# A minibinder along the SlyX helix

A lone tryptophan sat midway along the binding site on the target, a bacterial SlyX homolog. On either side of it ran a helical stripe of leucine, isoleucine and methionine side chains, edged with charged residues. All structures here were computed, and every effect on binding came from a calculated interface score rather than an experiment.

Target sequence: MTSDETRLQNIEQTLAHQDQHIQDLSDMVNQQWQEIDRLKKSLSRTEARLGNLETPEEESGDITHEVPPHY

Starting minibinder, 83 residues: SPDLDKMTPREIKRLVAKMASAAIEEHERLARMAEAGLGSPLTLMRKLKRNMQASKLEFEVFAAEDKDTRAAAKKLMKFLASN

Structure prediction before any mutation:
Amino acid sequence: MTSDETRLQNIEQTLAHQDQHIQDLSDMVNQQWQEIDRLKKSLSRTEARLGNLETPEEESGDITHEVPPHY
Amino acid sequence: SPDLDKMTPREIKRLVAKMASAAIEEHERLARMAEAGLGSPLTLMRKLKRNMQASKLEFEVFAAEDKDTRAAAKKLMKFLASN
Repeated sequence: MTSDETRLQNIEQTLAHQDQHIQDLSDMVNQQWQEIDRLKKSLSRTEARLGNLETPEEESGDITHEVPPHY
Repeated sequence: SPDLDKMTPREIKRLVAKMASAAIEEHERLARMAEAGLGSPLTLMRKLKRNMQASKLEFEVFAAEDKDTRAAAKKLMKFLASN
């Protein structure tokens, strides 16, 4: 095999590997956007459960609403 | 580094929620770089794969019952500390 033929084979193999990596990256980007959306939704639900959306604007005379009823 | 052994499950979930909120911007940045063809495909794939694993561990913390929350958070922190 000549030196030029070896260089051409190496270039062709590199291009094939790069093309595969680009396809794999495209698939991972689609998965990443799905994961970002899932994370945002899970975060929003978790923050709501932790009481991060509670506001102090109520006029009941008690600023703290985390305390459970006492007997 | 926070001391998870001194935190309630609610405090741990709040910490991880704060971390996840800060990390979403980095997740979006990497996805946009990949769409724009910026940077090395292999480097971006490695970073995206790491981000997906971190996200999975964050989901585990959010979904954990109180008795399991500390263990899940320790697993996340150990993963984030590795490189």

In the starting model, binder helix 1 placed E28, A31, R32 and E35 around that tryptophan, target W33. The same helix set I24 against target L39 and K40, and gathered R10, K13 and R14 at target L50. Binder helix 2 ran alongside, from L42 on target H21 to F62 on target T46.

All edits were made in the binder. Each variant was built on and compared with the template, meaning the best design up to that point.

## The target helix from W33 to L50

The first variant combined R14→G, R32→K and F62→Y, and was predicted to weaken binding. In the template, binder R14 had rested on target L50, binder R32 on target W33, and binder F62 on target T46. The variant could not be placed reliably, so its contacts were unknown. Glycine removes a side chain and tends to loosen a helix, which made it a plausible cause, but the edits were not separated.

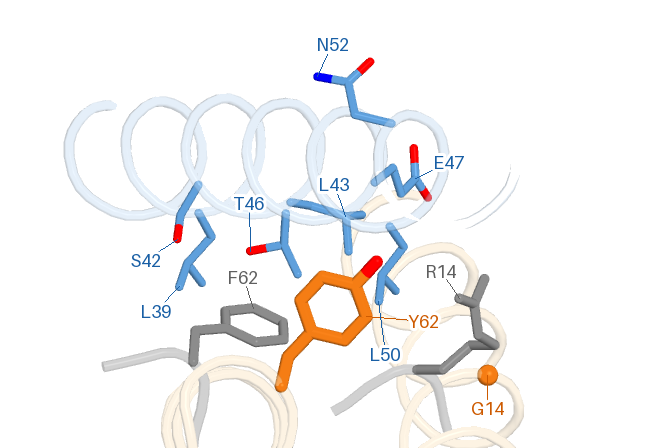
Binder edits F62→Y and R14→G near target L43, T46 and L50, with old side chains in gray, new ones in orange and target residues in blue. Only one of the repeated predictions is pictured each time, with dashes for its possible hydrogen bonds; a bond that most other predictions lack is treated as absent in the text.

Together, E28→R, R32→K and A34→L were inferior by the score. Binder E28 had lain against target W33 and I36 and formed a salt bridge with target K40. Binder R32 had also touched target W33, and binder A34 had met target L25. No dependable pose emerged. An arginine facing the target's lysine may have been repelled, or leucine may have crowded a space that suited alanine.

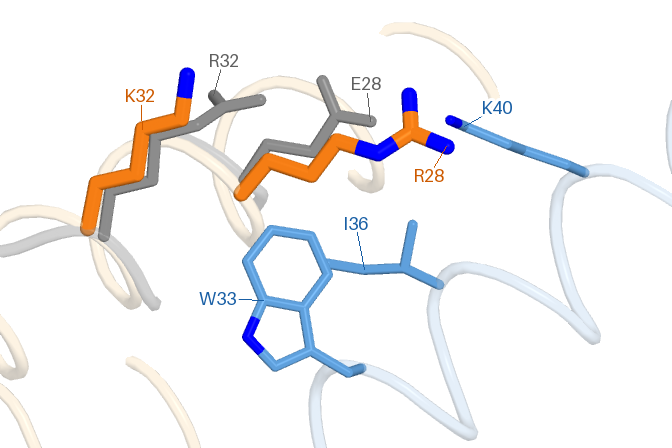
E28→R and R32→K, overlaid on the template's pose beside target W33, I36 and K40.

A variant carrying I24→E, E28→V and K49→Y was computed to be unfavorable, and the starting design remained the template. The edits replaced the binder's hydrophobic contact with target L39, its acidic partner for target K40, and a lysine lying on target M28. The new arrangement was uncertain. Burying a carboxylate against leucine is generally costly, although either of the other edits could have contributed.

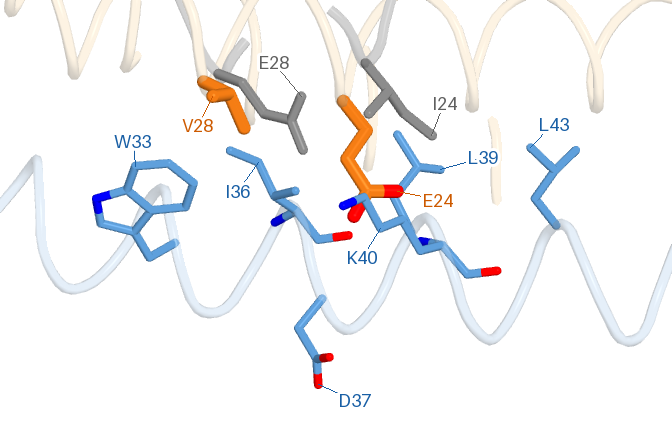
I24→E and E28→V, overlaid on the template's pose near target W33, I36, L39 and K40.

The combination R14→K, S21→K and A23→S was predicted to strengthen binding greatly, and became the template. Binder K14 kept the contact with target L50, while binder S23, like the alanine before it, had no lasting partner. Binder K21 lay against target L43, which the serine had only grazed.

Elsewhere, binder A20 gained contact with target L43, binder P41 with target H21, and binder M52 with target E35, while binder F59 left target R38. The long hydrocarbon stem of lysine can cover a leucine, so S21→K may have helped the binder settle along the stripe. The gain could nevertheless be assigned only to the three edits together.

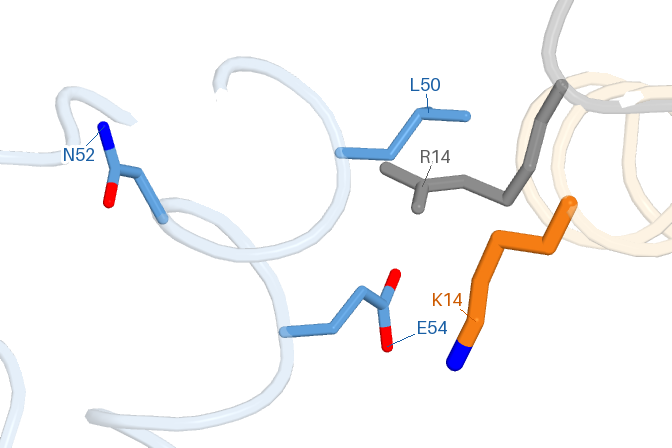
R14→K beside target L50, N52 and E54.

## Target M28, L39 and the margins of the site

Against this template, A17→F, I24→M and M45→V were far inferior by the score. Binder A17 had skimmed target L43 and E47, binder I24 had covered target L39 and K40, and binder M45 had spanned target H21, D24, L25 and M28. The variant had no trustworthy pose. Added bulk at position 17, a changed shape at 24 and a shorter, β-branched side chain at 45 were all possible causes.

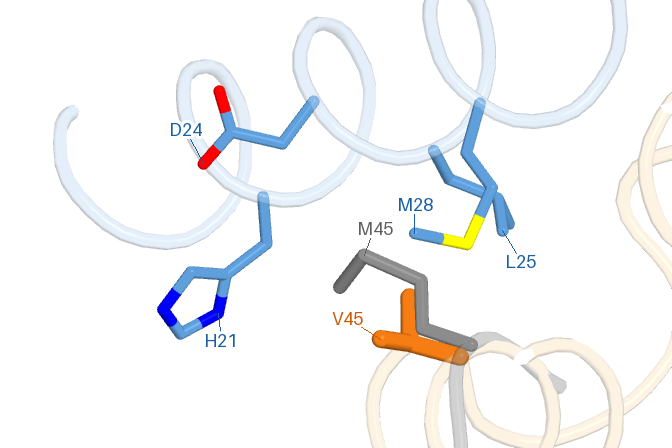
M45→V among target H21, D24, L25 and M28.

On its own, K49→Y was predicted to weaken binding sharply. Binder K49 had lain across target M28, and with tyrosine there the complex could no longer be modelled with confidence. Aromatic rings often pair well with methionine, but this spot may have needed a slim, flexible chain. The result suggested that the same edit had contributed when it accompanied I24→E and E28→V.

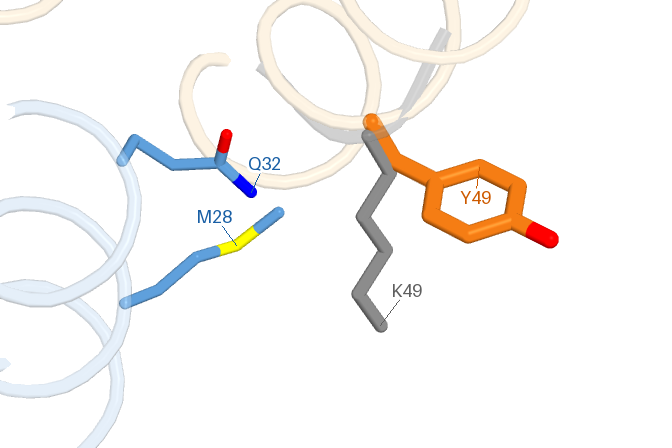
K49→Y next to target M28 and Q32.

The edits R10→A, A17→G and I24→V were computed to be strongly unfavorable as a set. Binder R10 had touched target L50 and formed a salt bridge with target E54. Binder A17 had sat at the edge of target L43 and E47, and binder I24 on target L39 and K40. Every edit shortened a side chain, and the binder's placement became uncertain. Thinner packing and a glycine within helix 1 may both have mattered.

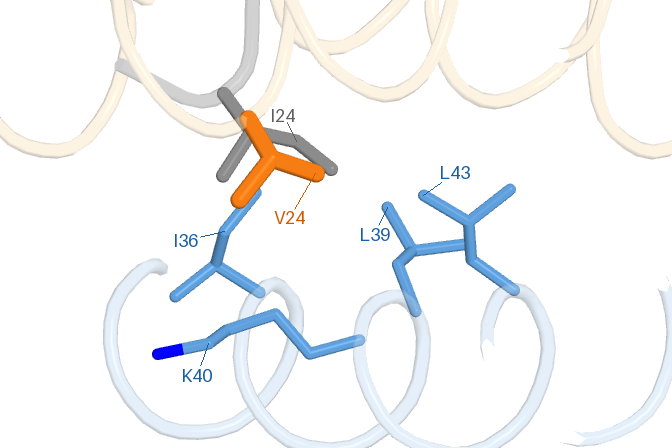
I24→V facing target I36, L39, K40 and L43.

D66→F, in binder helix 3, gave a variant far inferior by the score. Binder D66 had made no persistent contact with the target, and the variant yielded no reliable pose, so the contacts did not explain the result. An exposed phenylalanine may have disturbed the binder's own structure or encouraged competing arrangements.

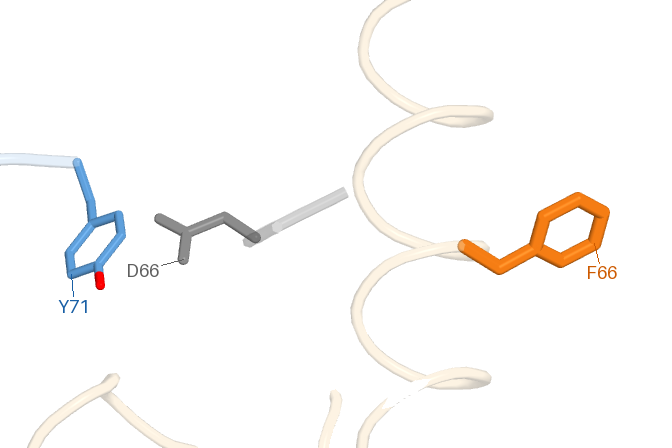
D66→F, overlaid on the template's pose, with target Y71.

## The leucine stripe at target L39, L43 and L50

K13→T was predicted to strengthen binding and was carried into the template. Binder T13 rested on target L50 just as the lysine had, so the contacts offered no direct explanation. In the starting model, binder K13 had stood close to the like-charged target R49. Removing a positive charge from that neighborhood may have helped, although the close approach was not evident in the template on which this edit was made.

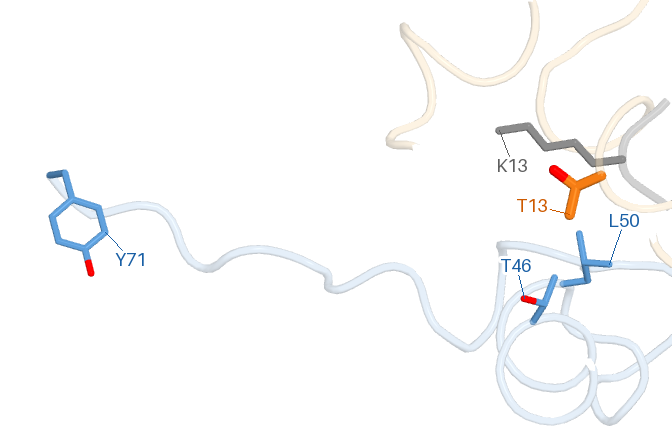
K13→T with target T46, L50 and Y71.

With S23→M, E28→A and F59→L, predicted binding was essentially unchanged, and the edits were not kept. Binder M23 brushed target I36 and L39, where serine had brushed only I36. Binder A28 lost the glutamate's salt bridge to target K40 and most of its contact with target W33. Binder L59 lay on target L39, whereas phenylalanine had lain on target R38 and S42. Either the salt bridge contributed little, or the other edits offset its loss.

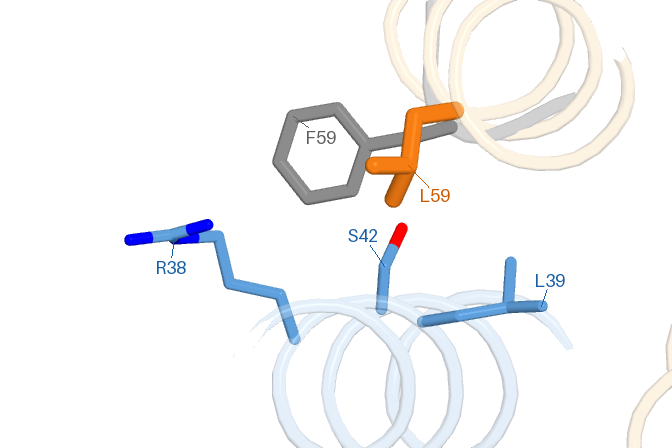
F59→L beside target R38, L39 and S42.

The single edit A20→E was computed to be highly unfavorable. Binder A20 had fitted against target L39 and L43, and glutamate retained only L43. Binder F62 also lost target L39 and S42, while binder E35 gained a contact with target V29 and a hydrogen bond to target W33. A larger, charged side chain probably suited this leucine patch poorly, shifting the binder in a way that the new contacts did not repay.

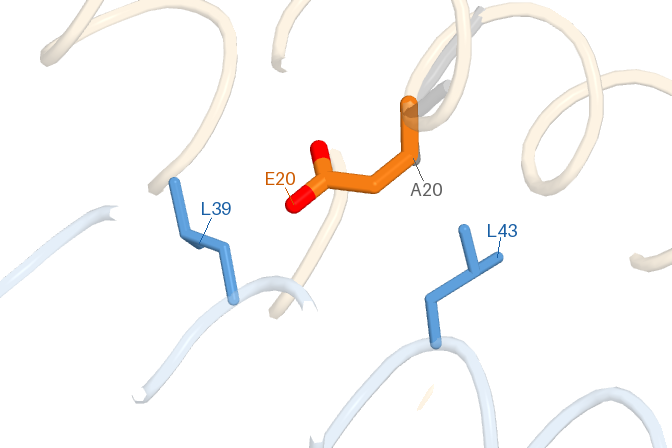
A20→E at target L39 and L43, with the template overlaid on the variant's pose.

## The patch from target H21 to M28

P41→L was predicted to weaken binding markedly. Binder P41, at the start of helix 2, had nestled against target H21 and I22, and the leucine variant had no well-defined position on the target. Hydrophobicity alone was apparently insufficient. Proline's compact ring may have supplied a close fit while also fixing the backbone where the helix began.

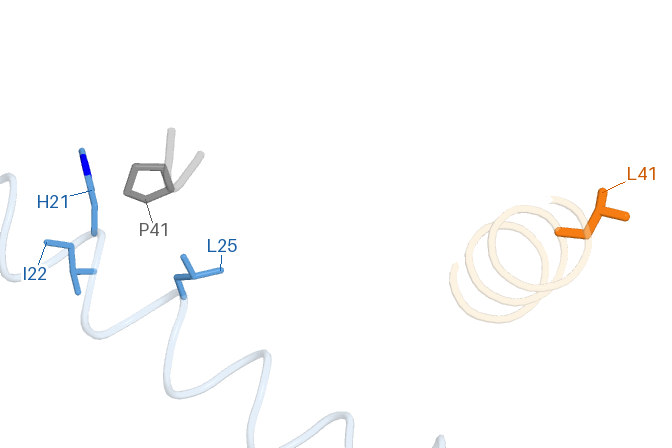
P41→L, overlaid on the template's pose near target H21, I22 and L25.

A variant with P41→Q, L48→K and S55→L was far inferior by the score. Besides the proline on target H21 and I22, it replaced binder L48, which had leaned on target M28, and binder S55, which had just reached target I36 and L39. Its own contacts could not be established. Losing proline may have been enough, given P41→L, and a charge in place of binder L48 could have added to the cost.

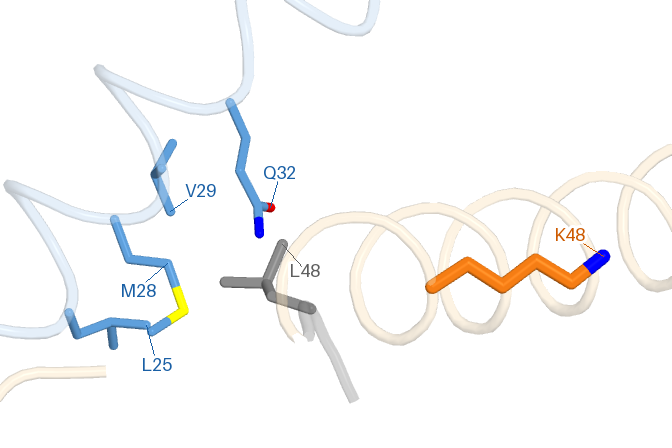
L48→K, overlaid on the template's pose among target L25, M28, V29 and Q32.

M45→W was neutral by the score, so the template kept methionine. Binder W45 held on to target L25 and M28 but not D24, and binder F59 picked up target L39. The position appeared open enough for a much larger hydrophobic side chain, though the extra surface brought no computed benefit.

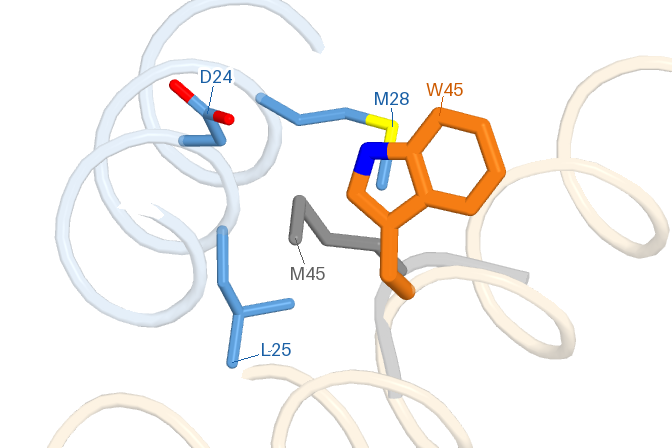
M45→W at target D24, L25 and M28, with the template overlaid on the variant's pose.

## The target helix from R38 to E54

R10→K was superior by the score and joined the template. Binder R10 had lain on target L50 and hydrogen-bonded to its backbone. Lysine instead met target L53 and E54, where the helix gave way to a loop, and binder F59 gained target L39. Both side chains are positive, so the advantage probably came from shape: the slimmer lysine may have fitted the helix end well enough to outweigh the lost hydrogen bond.

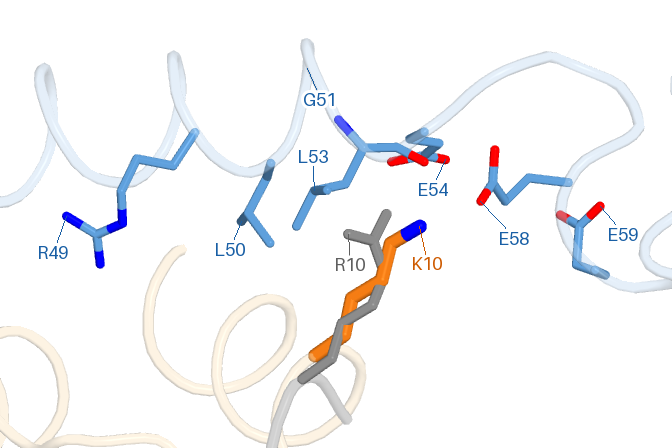
R10→K near target R49, L50, L53 and E54.

E58→D was predicted to weaken binding. Either acid only grazed target L39, but contacts shifted elsewhere. Binder A20 lost target L39 and L43, and binder I24 lost target I36. Meanwhile binder R32 met target W33, and binder E35 touched target V29 and hydrogen-bonded to target W33. As with A20→E, gains around the tryptophan accompanied losses on the central stripe. Aspartate's lower helix propensity may have altered how the binder sat.

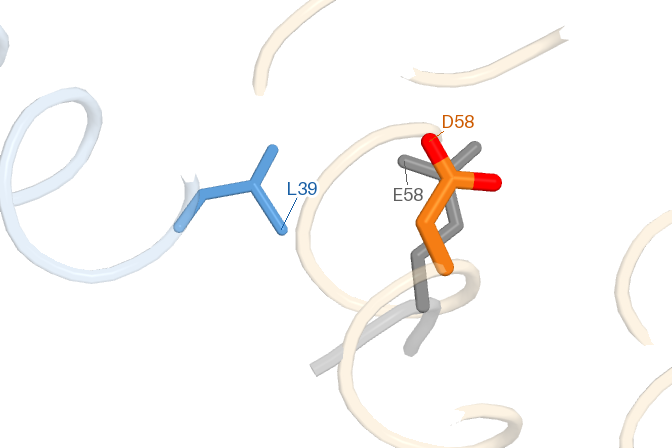
E58→D beside target L39.

After F59→M, predicted binding stayed about level, and the edit was not carried forward. Binder M59 kept target R38 and L39 but gave up S42, and binder F62 lost target L39. Along with the earlier variant containing F59→L, this suggested that a sizeable hydrophobic side chain could serve here without being aromatic.

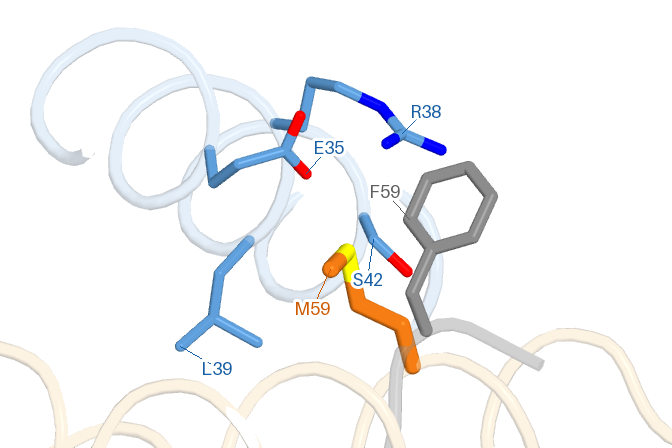
F59→M among target E35, R38, L39 and S42.

Combining I24→T, L42→F and E58→W was computed to be very unfavorable. Binder I24 had covered target I36, L39 and K40, binder L42 had touched target H21, and binder E58 had been at the fringe of target L39. No convincing pose was found. A small, polar threonine would plausibly cover the hydrophobic center poorly, but either new aromatic ring could also have interfered.

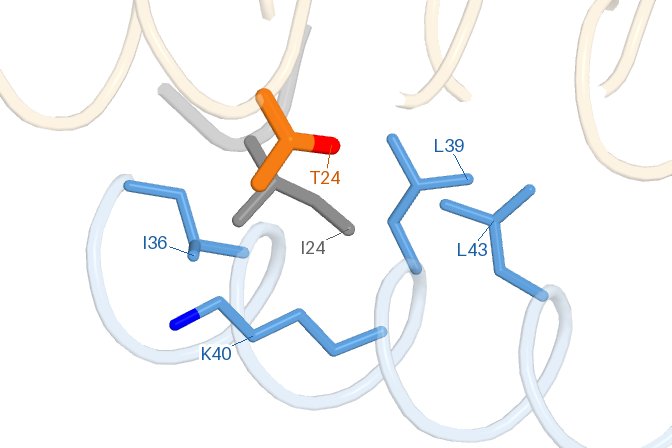
I24→T facing target I36, L39, K40 and L43.

L42→Y, F59→E and F62→A together were predicted to weaken binding severely. Binder Y42 lost the leucine's contact with target H21. Binder E59 traded packing on target R38, L39 and S42 for a salt bridge to target R38, and came near the like-charged target E35. Binder F62 had spanned target L39, S42, L43 and T46, whereas alanine kept only S42 and made a backbone hydrogen bond with target R49.

Binder I24 also left target I36, and binder H27 lost target Q32 and W33. In exchange, binder E28 reached target I36, and binder E35 engaged target V29 and W33. The new interactions apparently could not replace the lost hydrophobic cover, though no single edit was isolated.

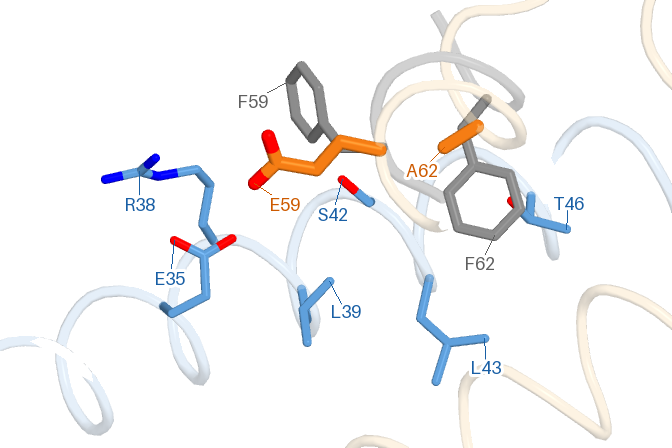
F62→A and F59→E along target E35, R38, L39, S42, L43 and T46.

## The whole interface

The best design carried R10→K, K13→T, R14→K, S21→K and A23→S. It was far superior to the starting design by the score, and its interface was predicted with confidence.

Final sequence: SPDLDKMTPKEITKLVAKMAKASIEEHERLARMAEAGLGSPLTLMRKLKRNMQASKLEFEVFAAEDKDTRAAAKKLMKFLASN

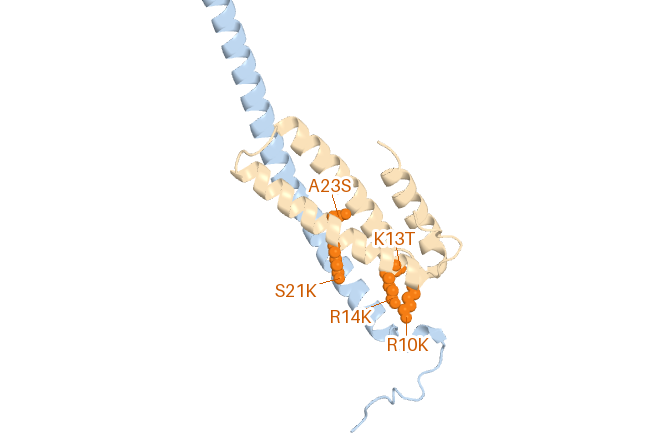
The whole final complex, with the target in pale blue, the binder in pale orange and side chains that differ from the start as orange spheres.

The predictions favored close hydrophobic cover of target I36, L39 and L43. On the binder, that meant a small A20, a branched I24 and large nonpolar side chains at 59 and 62, with methionine tolerated at 59. Every variant that replaced binder I24 or F62 was inferior, though each carried other edits too. Binder H27, E28 and A31 surrounded target W33. Over target H21 to M28, the preferred binder residues were a compact P41, a large hydrophobic residue at 45 and a flexible K49, with L48 packed alongside.

Toward the end of the target helix, the predictions favored a neutral binder T13 on target L50, and lysines able to combine packing with complementary charge. In the final model, binder K10 lay on target L53 and E54, binder K14 formed a salt bridge with target E54, and binder K21 formed one with target E47. The evidence for K14 and K21 came only from a combined variant.

The predictions disfavored a charge at binder position 20, replacement of binder P41, and tyrosine at binder position 49. They also disfavored E58→D and D66→F, although those positions made little or no target contact. New hydrogen bonds or salt bridges did not compensate in variants that loosened the binder's cover of target L39 and its hydrophobic neighbors.